# Fitting a nanobody to an HxlR-family transcriptional regulator

A surface that mixes charged and nonpolar side chains poses a chemical problem. Covering its nonpolar groups releases water, which generally helps association, but covering a charge is costly unless a partner replaces the water it loses. The target here, an HxlR-family transcriptional regulator from Bacteroidota, presents such a surface across helices, strands and loops.

Target sequence: MPFTHHNGPKPTPAQCYNKLNAAGDALYVIGGKWRLRIIIALAEGHKRFNEIQRAIHGISARVLSNELKELEINGFLIRKVYTDFPVSIEYELTPYSDTLSPVIESLISWGEMHRQTIMHSEKPEAIATPVLEEIL

Starting nanobody sequence: EVQLVESGGGLVQPGGSLTLSCAASGFTDDIYIMAWYRQAPGKKRELVAGIEHSGEIAYDDSVKGRFTISRDNAKNSVYLQMNSLRAEDTAVYYCARQSLSDPRPEKYVWGQGTLVTVSS

Folding the sequences together gives this model.
């Protein structure tokens, strides 16, 4: 439903409050700069800490570690410890993470549209190239 | 300089208990795995237990229920409580630290080891 025009019945105060609470609950769990991008990296096949870190430009090791822990606590991934020599850790998405697919798809689609909007608002300025009439 | 120092090894009777300690110094990273490995004479080095910086723990099946790994972040130390010891637990026990951001095996840091002997 578009936000800019409403000709239908007004929502009740309870309906407005429920929408805000639902959005708040979602953002509490999956909000922020990194969390959904980490899920996308895992979905694309990155499994080890250093692989995920390299896939997400600008994320620090400390931030990645904290976000991976929060995603695990919220049930979106599990940590698998392999006891072969040497010990290693891989991160895998849980089936519950599939519930985020429509959200991630919408996020990507909106992000691509937004990027195109910004690119179309930029025009290269004509740059006058000086003509060098004298050759050294 | 980075360093790991193990202690607490010794001679113990079957069914007995020991606590191993691993003190870490000089490390600036906080995204790591600390692990205990053991090596019996003529055998390959084997994982015993590991603890990841966030507190997640793994055990080799041969020690589950008998050994407990723990840590004290204030002392930069990791411990291995070994209960119900058996003759096959006799080995040199090594502490190791590995970075999750640089998992190359040649970058792992090893202690010098502490001997555990389980004998009647």
């Amino acid at each position: 439903m578009p936000f800019t025009h409403h000709n239908g019945p007004k929502p009740t105060p309870a309906q407005c409050y429920n929408k805000l609470n639902a959005a708040g609950d979602a953002l509490y769990v999956i909000g922020g700069k990194w969390r959904l991008r980490i899920i996308i990296a895992l979905a694309e096949g990155h499994k080890r800490f250093n692989e995920i870190q390299r896939a997400i430009h600008g994320i620090s090791a400390r931030v990645l570690s904290n976000e991976l822990k929060e995603l695990e606590i919220n049930g979106f991934l599990i940590r698998k410890v392999y006891t072969d020599f040497p010990v290693s850790i891989e991160y895998e998405l849980t089936p519950y993470s599939d519930t985020l697919s429509p959200v991630i798809e919408s996020l990507i689609s909106w992000g691509e549209m937004h990027r195109q909007t910004i690119m179309h608002s930029e025009k290269p300025e004509a740059i006058a190239t000086p003509v060098l009439e004298e050759i050294l | 300089e980075v360093q790991l120092v193990e202690s607490g090894g010794g001679l113990v009777q079957p069914g007995g208990s020991l606590t191993l300690s691993c003190a870490a110094s000089g490390f600036t990273d906080d995204i790591y795995i600390m692990a205990w490995y053991r090596q019996a004479p003529g055998k390959k080095r084997e994982l015993v237990a590991g603890i990841e910086h966030s507190g997640e723990i793994a055990y080799d099946d041969s020690v589950k229920g008998r050994f407990t790994i723990s840590r004290d972040n204030a002392k930069n130390s990791v411990y291995l409580q070994m209960n119900s010891l058996r003759a096959e637990d006799t080995a040199v026990y090594y502490c190791a630290r590995q970075s999750l951001s640089d998992p190359r095996p040649e970058k792992y840091v090893w202690g010098q080891g502490t001997l555990v002997t389980v004998s009647s």

All structures and binding changes described here come from computation, not from laboratory measurement. Residues are numbered sequentially along each chain, with no antibody numbering scheme.

In the starting complex, the binder's CDR1 and CDR3 loops reach the target's helices, and CDR2 lies against its strands. A target loop carrying Phe85, Pro86 and Val87 rests against both framework and CDR residues. Each mutant is made from, and compared with, the working design, meaning the best sequence so far.

## 1. E56M

Replacing Glu56 in CDR2 with methionine is computed to be strongly favorable. The glutamate lies against the target's Arg79, but also near the negative charge of its Glu72. Methionine keeps the Arg79 contact and reaches the target's Val81 and Ile89. The gain probably comes from removing a repulsion while laying a flexible, nonpolar chain across the strands. E56M enters the working design.

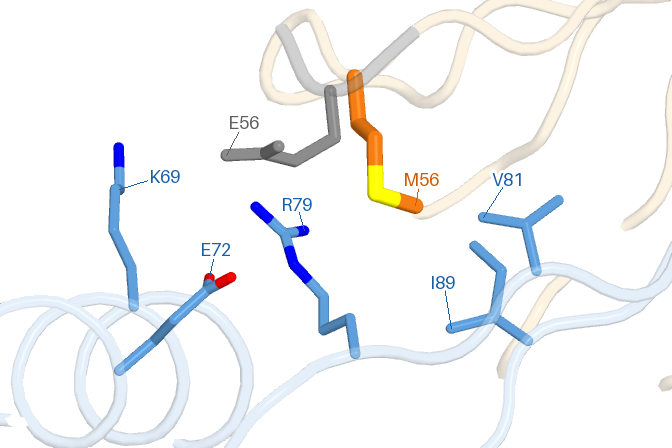
E56M, with the old side chain in gray, the new one in orange, and target residues Lys69, Glu72, Arg79, Val81 and Ile89 in blue. The close-ups each come from a single predicted structure, whose polar contacts are dashed; a bond that most other predictions lack is treated as absent in the text.

## 2. L100I

With isoleucine in place of Leu100 in CDR3, the nanobody is far less likely to bind, by the model. Leucine rests against the target's Phe49, whereas the mutant cannot be placed reliably on the target. The two side chains are isomers, so shape is the likely cause: isoleucine branches at the beta carbon, next to the backbone. Leu100 stays.

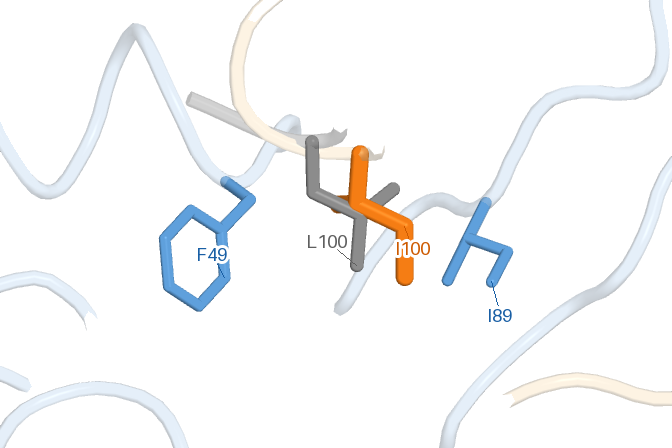
L100I beside target residues Phe49 and Ile89.

## 3. S101T

The CDR3 mutation S101T is predicted to be helpful. Serine hydrogen-bonds to the target's Gln53, while threonine instead sits against its Phe49. Threonine's extra methyl group may cover enough of that aromatic ring to outweigh the lost hydrogen bond, which water can replace. The working design now carries E56M and S101T.

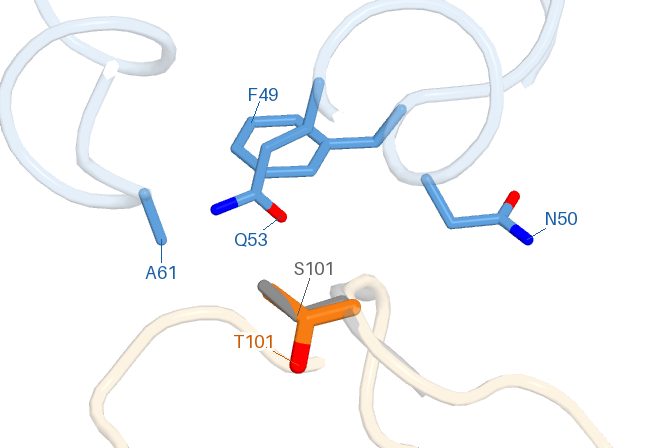
S101T with target residues Phe49, Asn50, Gln53 and Ala61.

## 4. I31V

Shortening Ile31 in CDR1 to valine is predicted to be harmless, though it brings no gain. Both side chains touch the target's Phe49 and Ala61, so isoleucine's extra carbon appears dispensable on this helical patch. The working design keeps Ile31.

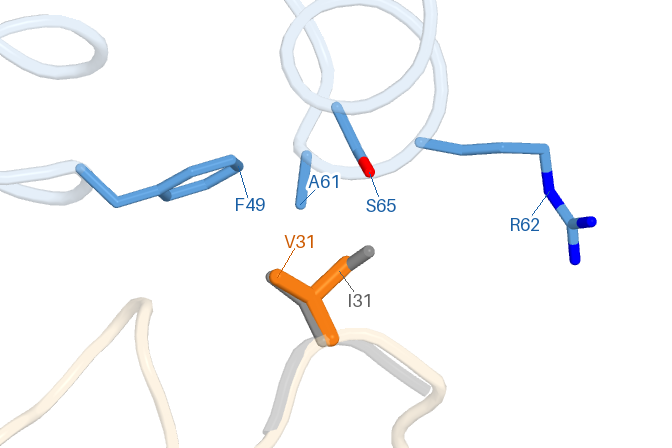
I31V near target residues Phe49, Ala61, Arg62 and Ser65.

## 5. L100F

Phenylalanine at CDR3 position 100 is computed to be highly unfavorable. In the working design, Leu100 touches the target's Phe49 and forms a main-chain hydrogen bond with the backbone of its Asn50. No dependable arrangement emerges for the mutant, so its contacts are unknown. A rigid ring may be too bulky to let the backbones meet. Leucine is retained.

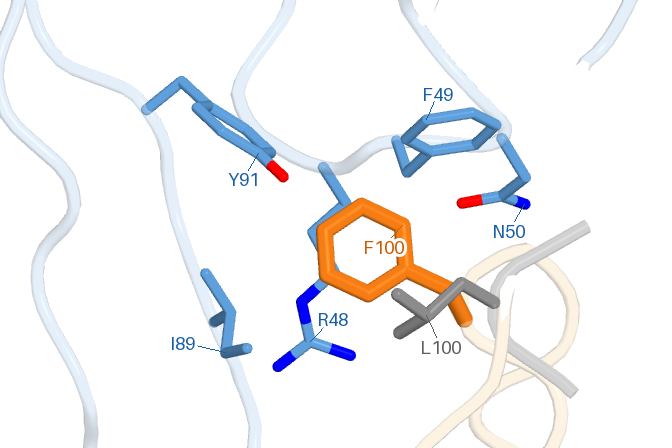
L100F, laid onto the earlier design's pose, with target residues Arg48, Phe49, Asn50, Ile89 and Tyr91.

## 6. D30F

Exchanging Asp30 in CDR1 for phenylalanine is predicted to be very harmful. Aspartate forms a salt bridge with Arg62 on a target helix. The ring still lies against that arginine but offers no opposite charge, which suggests that contact alone cannot replace the ion pair. Asp30 remains.

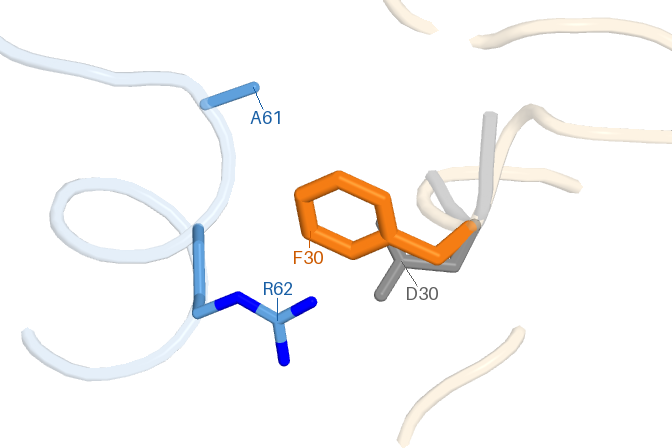
D30F next to target residues Ala61 and Arg62.

## 7. Q98G

By the model, changing Gln98 in CDR3 to glycine leaves the nanobody less likely to bind. Glutamine hydrogen-bonds to the backbone of the target's Val87, and glycine makes no lasting contact. Nearby, the binder's Tyr108 picks up a bond to that backbone, and its Pro105 meets the target's Pro86 as its Tyr37 leaves that proline. These adjustments apparently fall short, and glycine may also loosen the loop. Gln98 is kept.

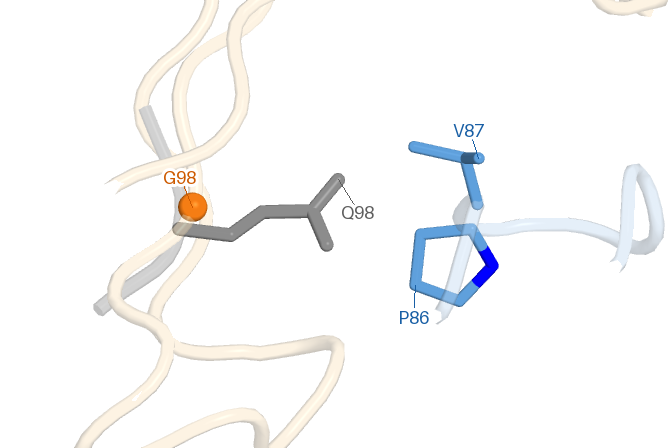
Q98G with target residues Pro86 and Val87.

## 8. E52D

The E52D mutation in CDR2 is computed to be strongly unfavorable. In the working design, Glu52 forms a salt bridge with the target's Arg79 and leans on its Ile89. Aspartate, shorter by a methylene group, keeps the bridge but loses Ile89. Charge alone thus seems insufficient, and the length of the side chain probably matters too. Glu52 stays.

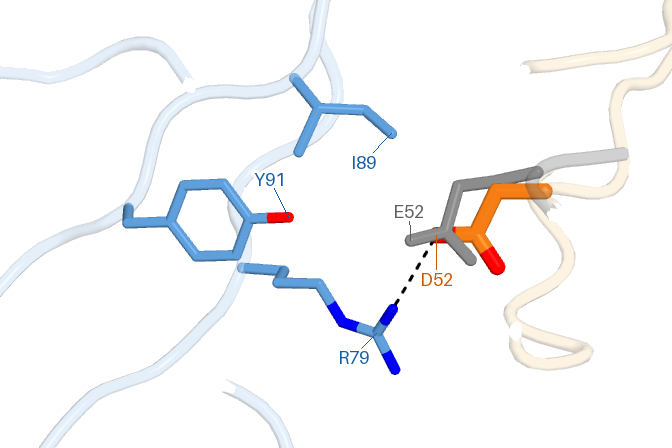
E52D beside target residues Arg79, Ile89 and Tyr91.

## 9. D30E

Lengthening Asp30 in CDR1 to glutamate is predicted to be neutral. Either acid pairs with the target's Arg62. Taken with D30F, this suggests that the position needs a negative charge but allows some latitude in reach, perhaps because the arginine can adjust. The mutation is not carried forward.

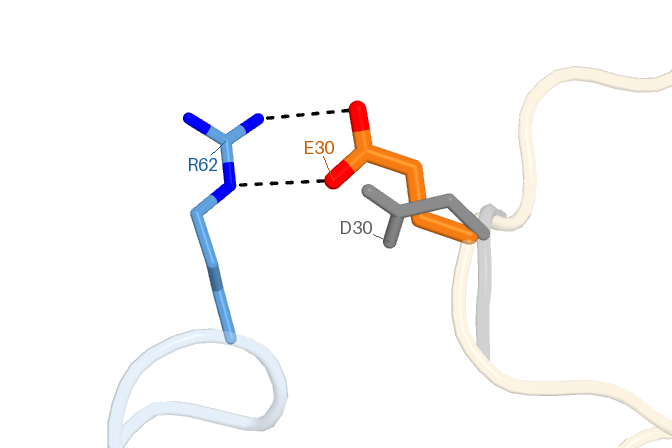
D30E with target residue Arg62.

## 10. M56W, A58L and Y108W

This mutant combines M56W and A58L in CDR2 with Y108W in CDR3, and the set is predicted to be very harmful. Beforehand, Met56 touches the target's Arg79 and Val81, Ala58 its Val81, and Tyr108 its Pro86. Afterward, the model finds no convincing way to join the proteins. Every replacement is larger, so crowding is plausible, but no single mutation can be blamed. None is adopted.

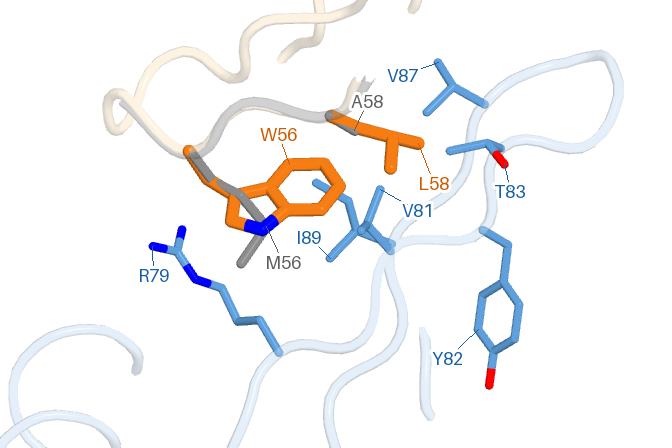
M56W and A58L, laid onto the earlier design's pose, with target residues Arg79, Val81, Tyr82, Thr83, Val87 and Ile89.

## 11. I33M

Methionine in place of Ile33 in CDR1 is computed to be unfavorable. Both residues touch the target's Val87 and Ile89, so the contacts do not explain the loss. One possibility is that the more flexible methionine costs more to hold still. The working design retains Ile33.

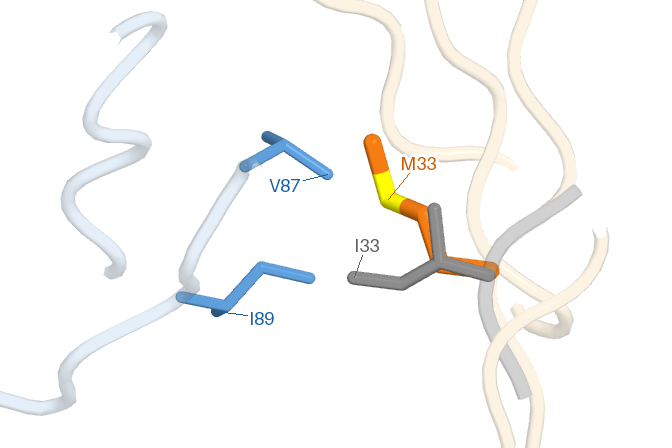
I33M near target residues Val87 and Ile89.

## 12. A35Q

The A35Q mutant, altered in CDR1, is about as likely to bind as the working design, by the model. Alanine only grazes the target's Val87, while glutamine rests against it. The binder's Pro105 gains contact with the target's Phe85 and Pro86, and its Tyr108 with Phe85. However, the binder's Ile33 loses Val87, and its Tyr37 loses both Pro86 and the hydrogen bond to the Val87 backbone. Gains and losses seem to cancel, and Ala35 stays.

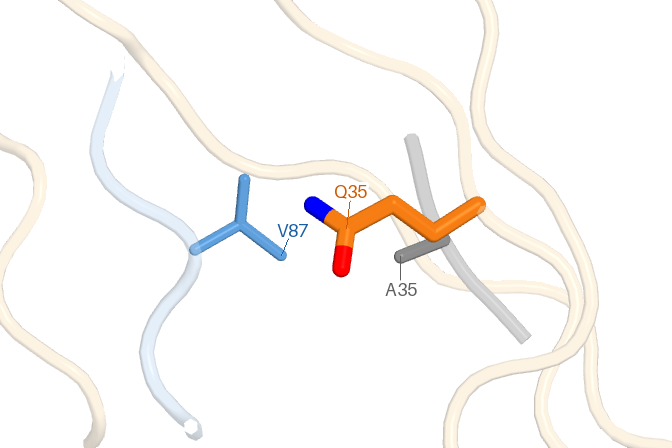
A35Q with target residue Val87.

## 13. E52Q

Converting Glu52 in CDR2 to glutamine is predicted to be severely harmful. The amide has much the same length as the acid but cannot form its salt bridge with the target's Arg79, and the mutant's placement becomes uncertain. Together with E52D, this implies that the position needs both charge and reach. Glutamate is kept.

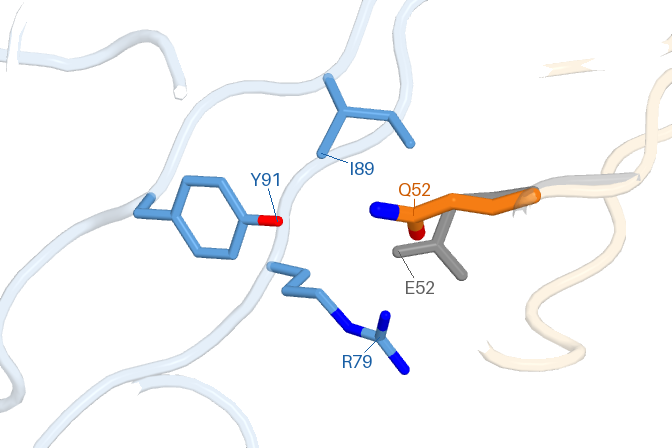
E52Q, laid onto the earlier design's pose, with target residues Arg79, Ile89 and Tyr91.

## 14. Y59Q

Swapping Tyr59 in CDR2 for glutamine is computed to make little difference. Each only brushes the target's Thr83, so this position probably lies too far out for its chemistry to count. Tyr59 remains.

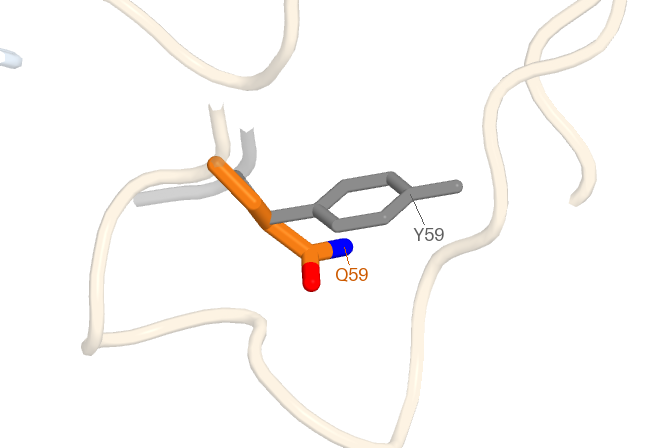
Y59Q, with no target residue close enough to be drawn.

## 15. S54D, L100K and K107P

Made together, S54D in CDR2 and L100K and K107P in CDR3 are computed to be favorable. Ser54 hydrogen-bonds to the target's Arg79. Asp54 makes a salt bridge there instead and adds a backbone hydrogen bond with the target's Lys69, a plausible match for this basic region.

Lys100 preserves leucine's contact with the target's Phe49 and its backbone pairing with Asn50, presumably because the stem of lysine is slim and nonpolar. It also hydrogen-bonds to the target's Tyr91, although it brings a positive charge near Arg79.

Lys107 has no stable partner on the target, and Pro107 just skims its Pro86. Elsewhere in CDR3, Pro105 takes over from Tyr108 against Pro86, and Pro103 trades contact with the target's Asn50 for a backbone hydrogen bond to its Arg48. The gain cannot be assigned to any one mutation, and all three join the working design.

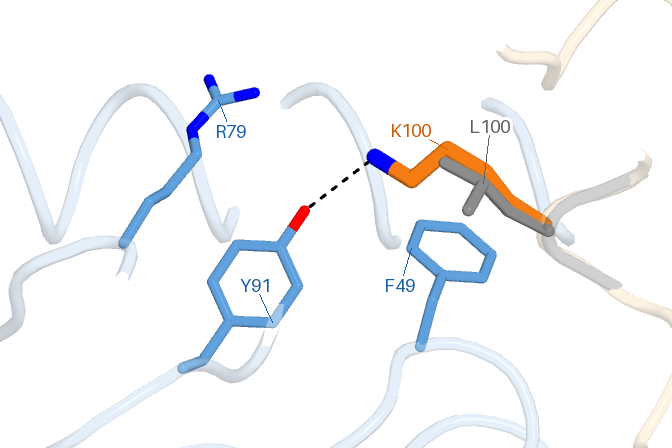
L100K with target residues Phe49, Arg79 and Tyr91.

## 16. D54T

With threonine replacing Asp54 in CDR2, the model rates the nanobody far less likely to bind. Aspartate engages the target's Arg79 and Lys69, while the mutant yields no trustworthy complex. Losing the charge probably contributes. Yet neutral serine supports a defined complex in earlier designs, so threonine's branch may also fit poorly, or the acid may matter more once the binder's Lys100 sits near Arg79. Asp54 stays.

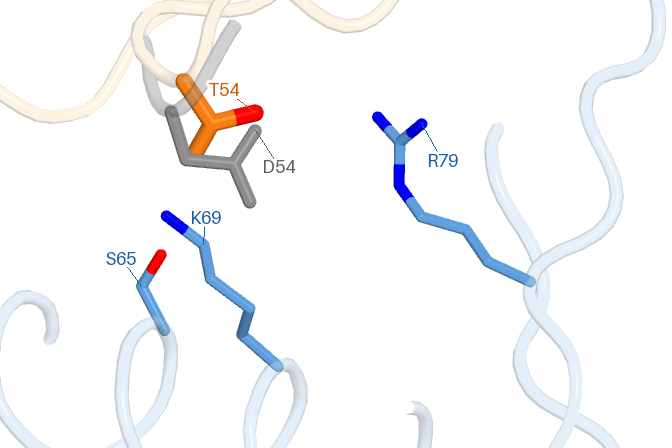
D54T near target residues Ser65, Lys69 and Arg79.

## 17. P103H

Histidine in place of Pro103 in CDR3 is predicted to be harmless, with no clear benefit. The backbone hydrogen bond to the target's Arg48 gives way to glancing contact with its Asn50 and Arg54, so that bond appears to contribute little. Pro103 is retained.

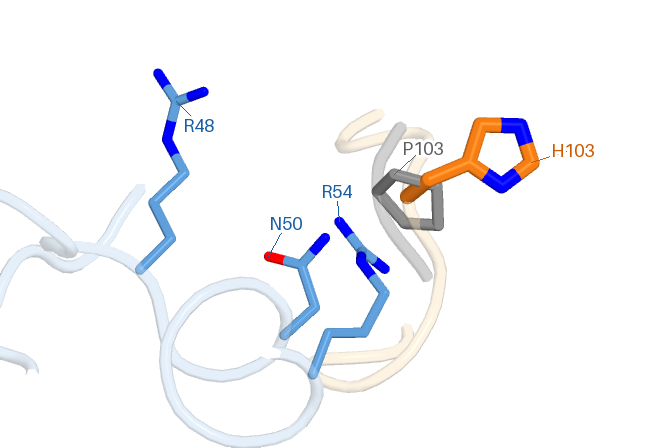
P103H beside target residues Arg48, Asn50 and Arg54.

## 18. Q98Y

Placing tyrosine at CDR3 position 98 is computed to be highly unfavorable. Like glutamine, it hydrogen-bonds to the backbone of the target's Val87, and it also presses against that residue. Around it, however, the binder's Ile33, Tyr37 and Arg45 lose contact with the target's Val87, Pro86 and Phe85, respectively. The ring may push the target loop out of its seat. Gln98 remains.

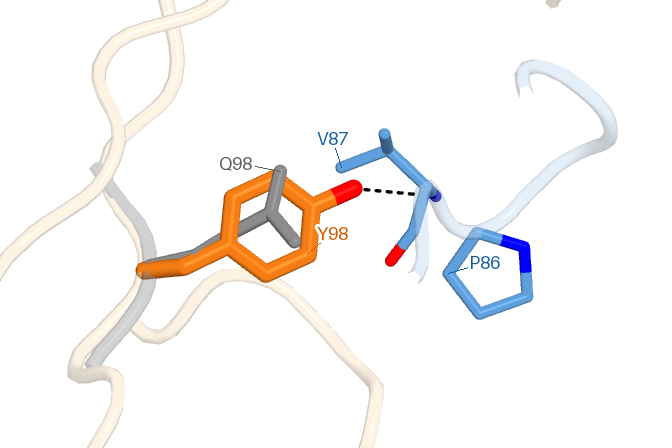
Q98Y with target residues Pro86 and Val87.

## What this target wants from a binder

The best design of the series carries S54D, E56M, L100K, S101T and K107P. By the model, it is far more likely to bind than the start, and its interface is predicted with confidence.

Final nanobody sequence: EVQLVESGGGLVQPGGSLTLSCAASGFTDDIYIMAWYRQAPGKKRELVAGIEHDGMIAYDDSVKGRFTISRDNAKNSVYLQMNSLRAEDTAVYYCARQSKTDPRPEPYVWGQGTLVTVSS

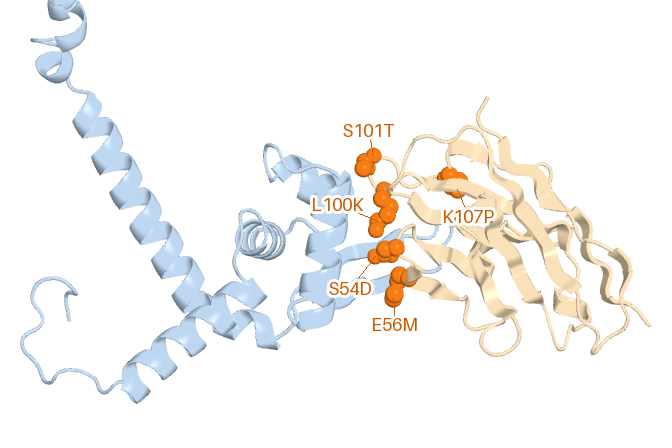
The whole final complex, with the target in pale blue, the binder in pale orange, and side chains that differ from the start as orange spheres.

The predictions favor acids facing the target's Arg62 and Arg79. Either aspartate or glutamate serves at binder position 30, opposite Arg62. Around Arg79, they favor glutamate at 52, where it also reaches the target's Ile89, and aspartate over threonine at 54. At 56, near the target's Glu72, methionine is preferred to an acid.

Around the target's Phe49, they favor modest nonpolar surfaces: isoleucine or valine at 31, threonine at 101, and at 100 either leucine or, alongside Asp54 and Pro107, lysine. The target loop from Phe85 to Val87 is best accommodated by Ile33 and Gln98, supported by framework residues such as Tyr37 and Arg45, which these mutants leave untested. Positions 35, 59 and 103 tolerate the replacements tried.

The predictions argue against removing the charge at 30 or 52, shortening 52, putting methionine at 33, using a beta-branched or aromatic residue at 100, and enlarging 56, 58 and 108 together. At 98, they favor a slender hydrogen-bonding side chain over either glycine or a bulky ring.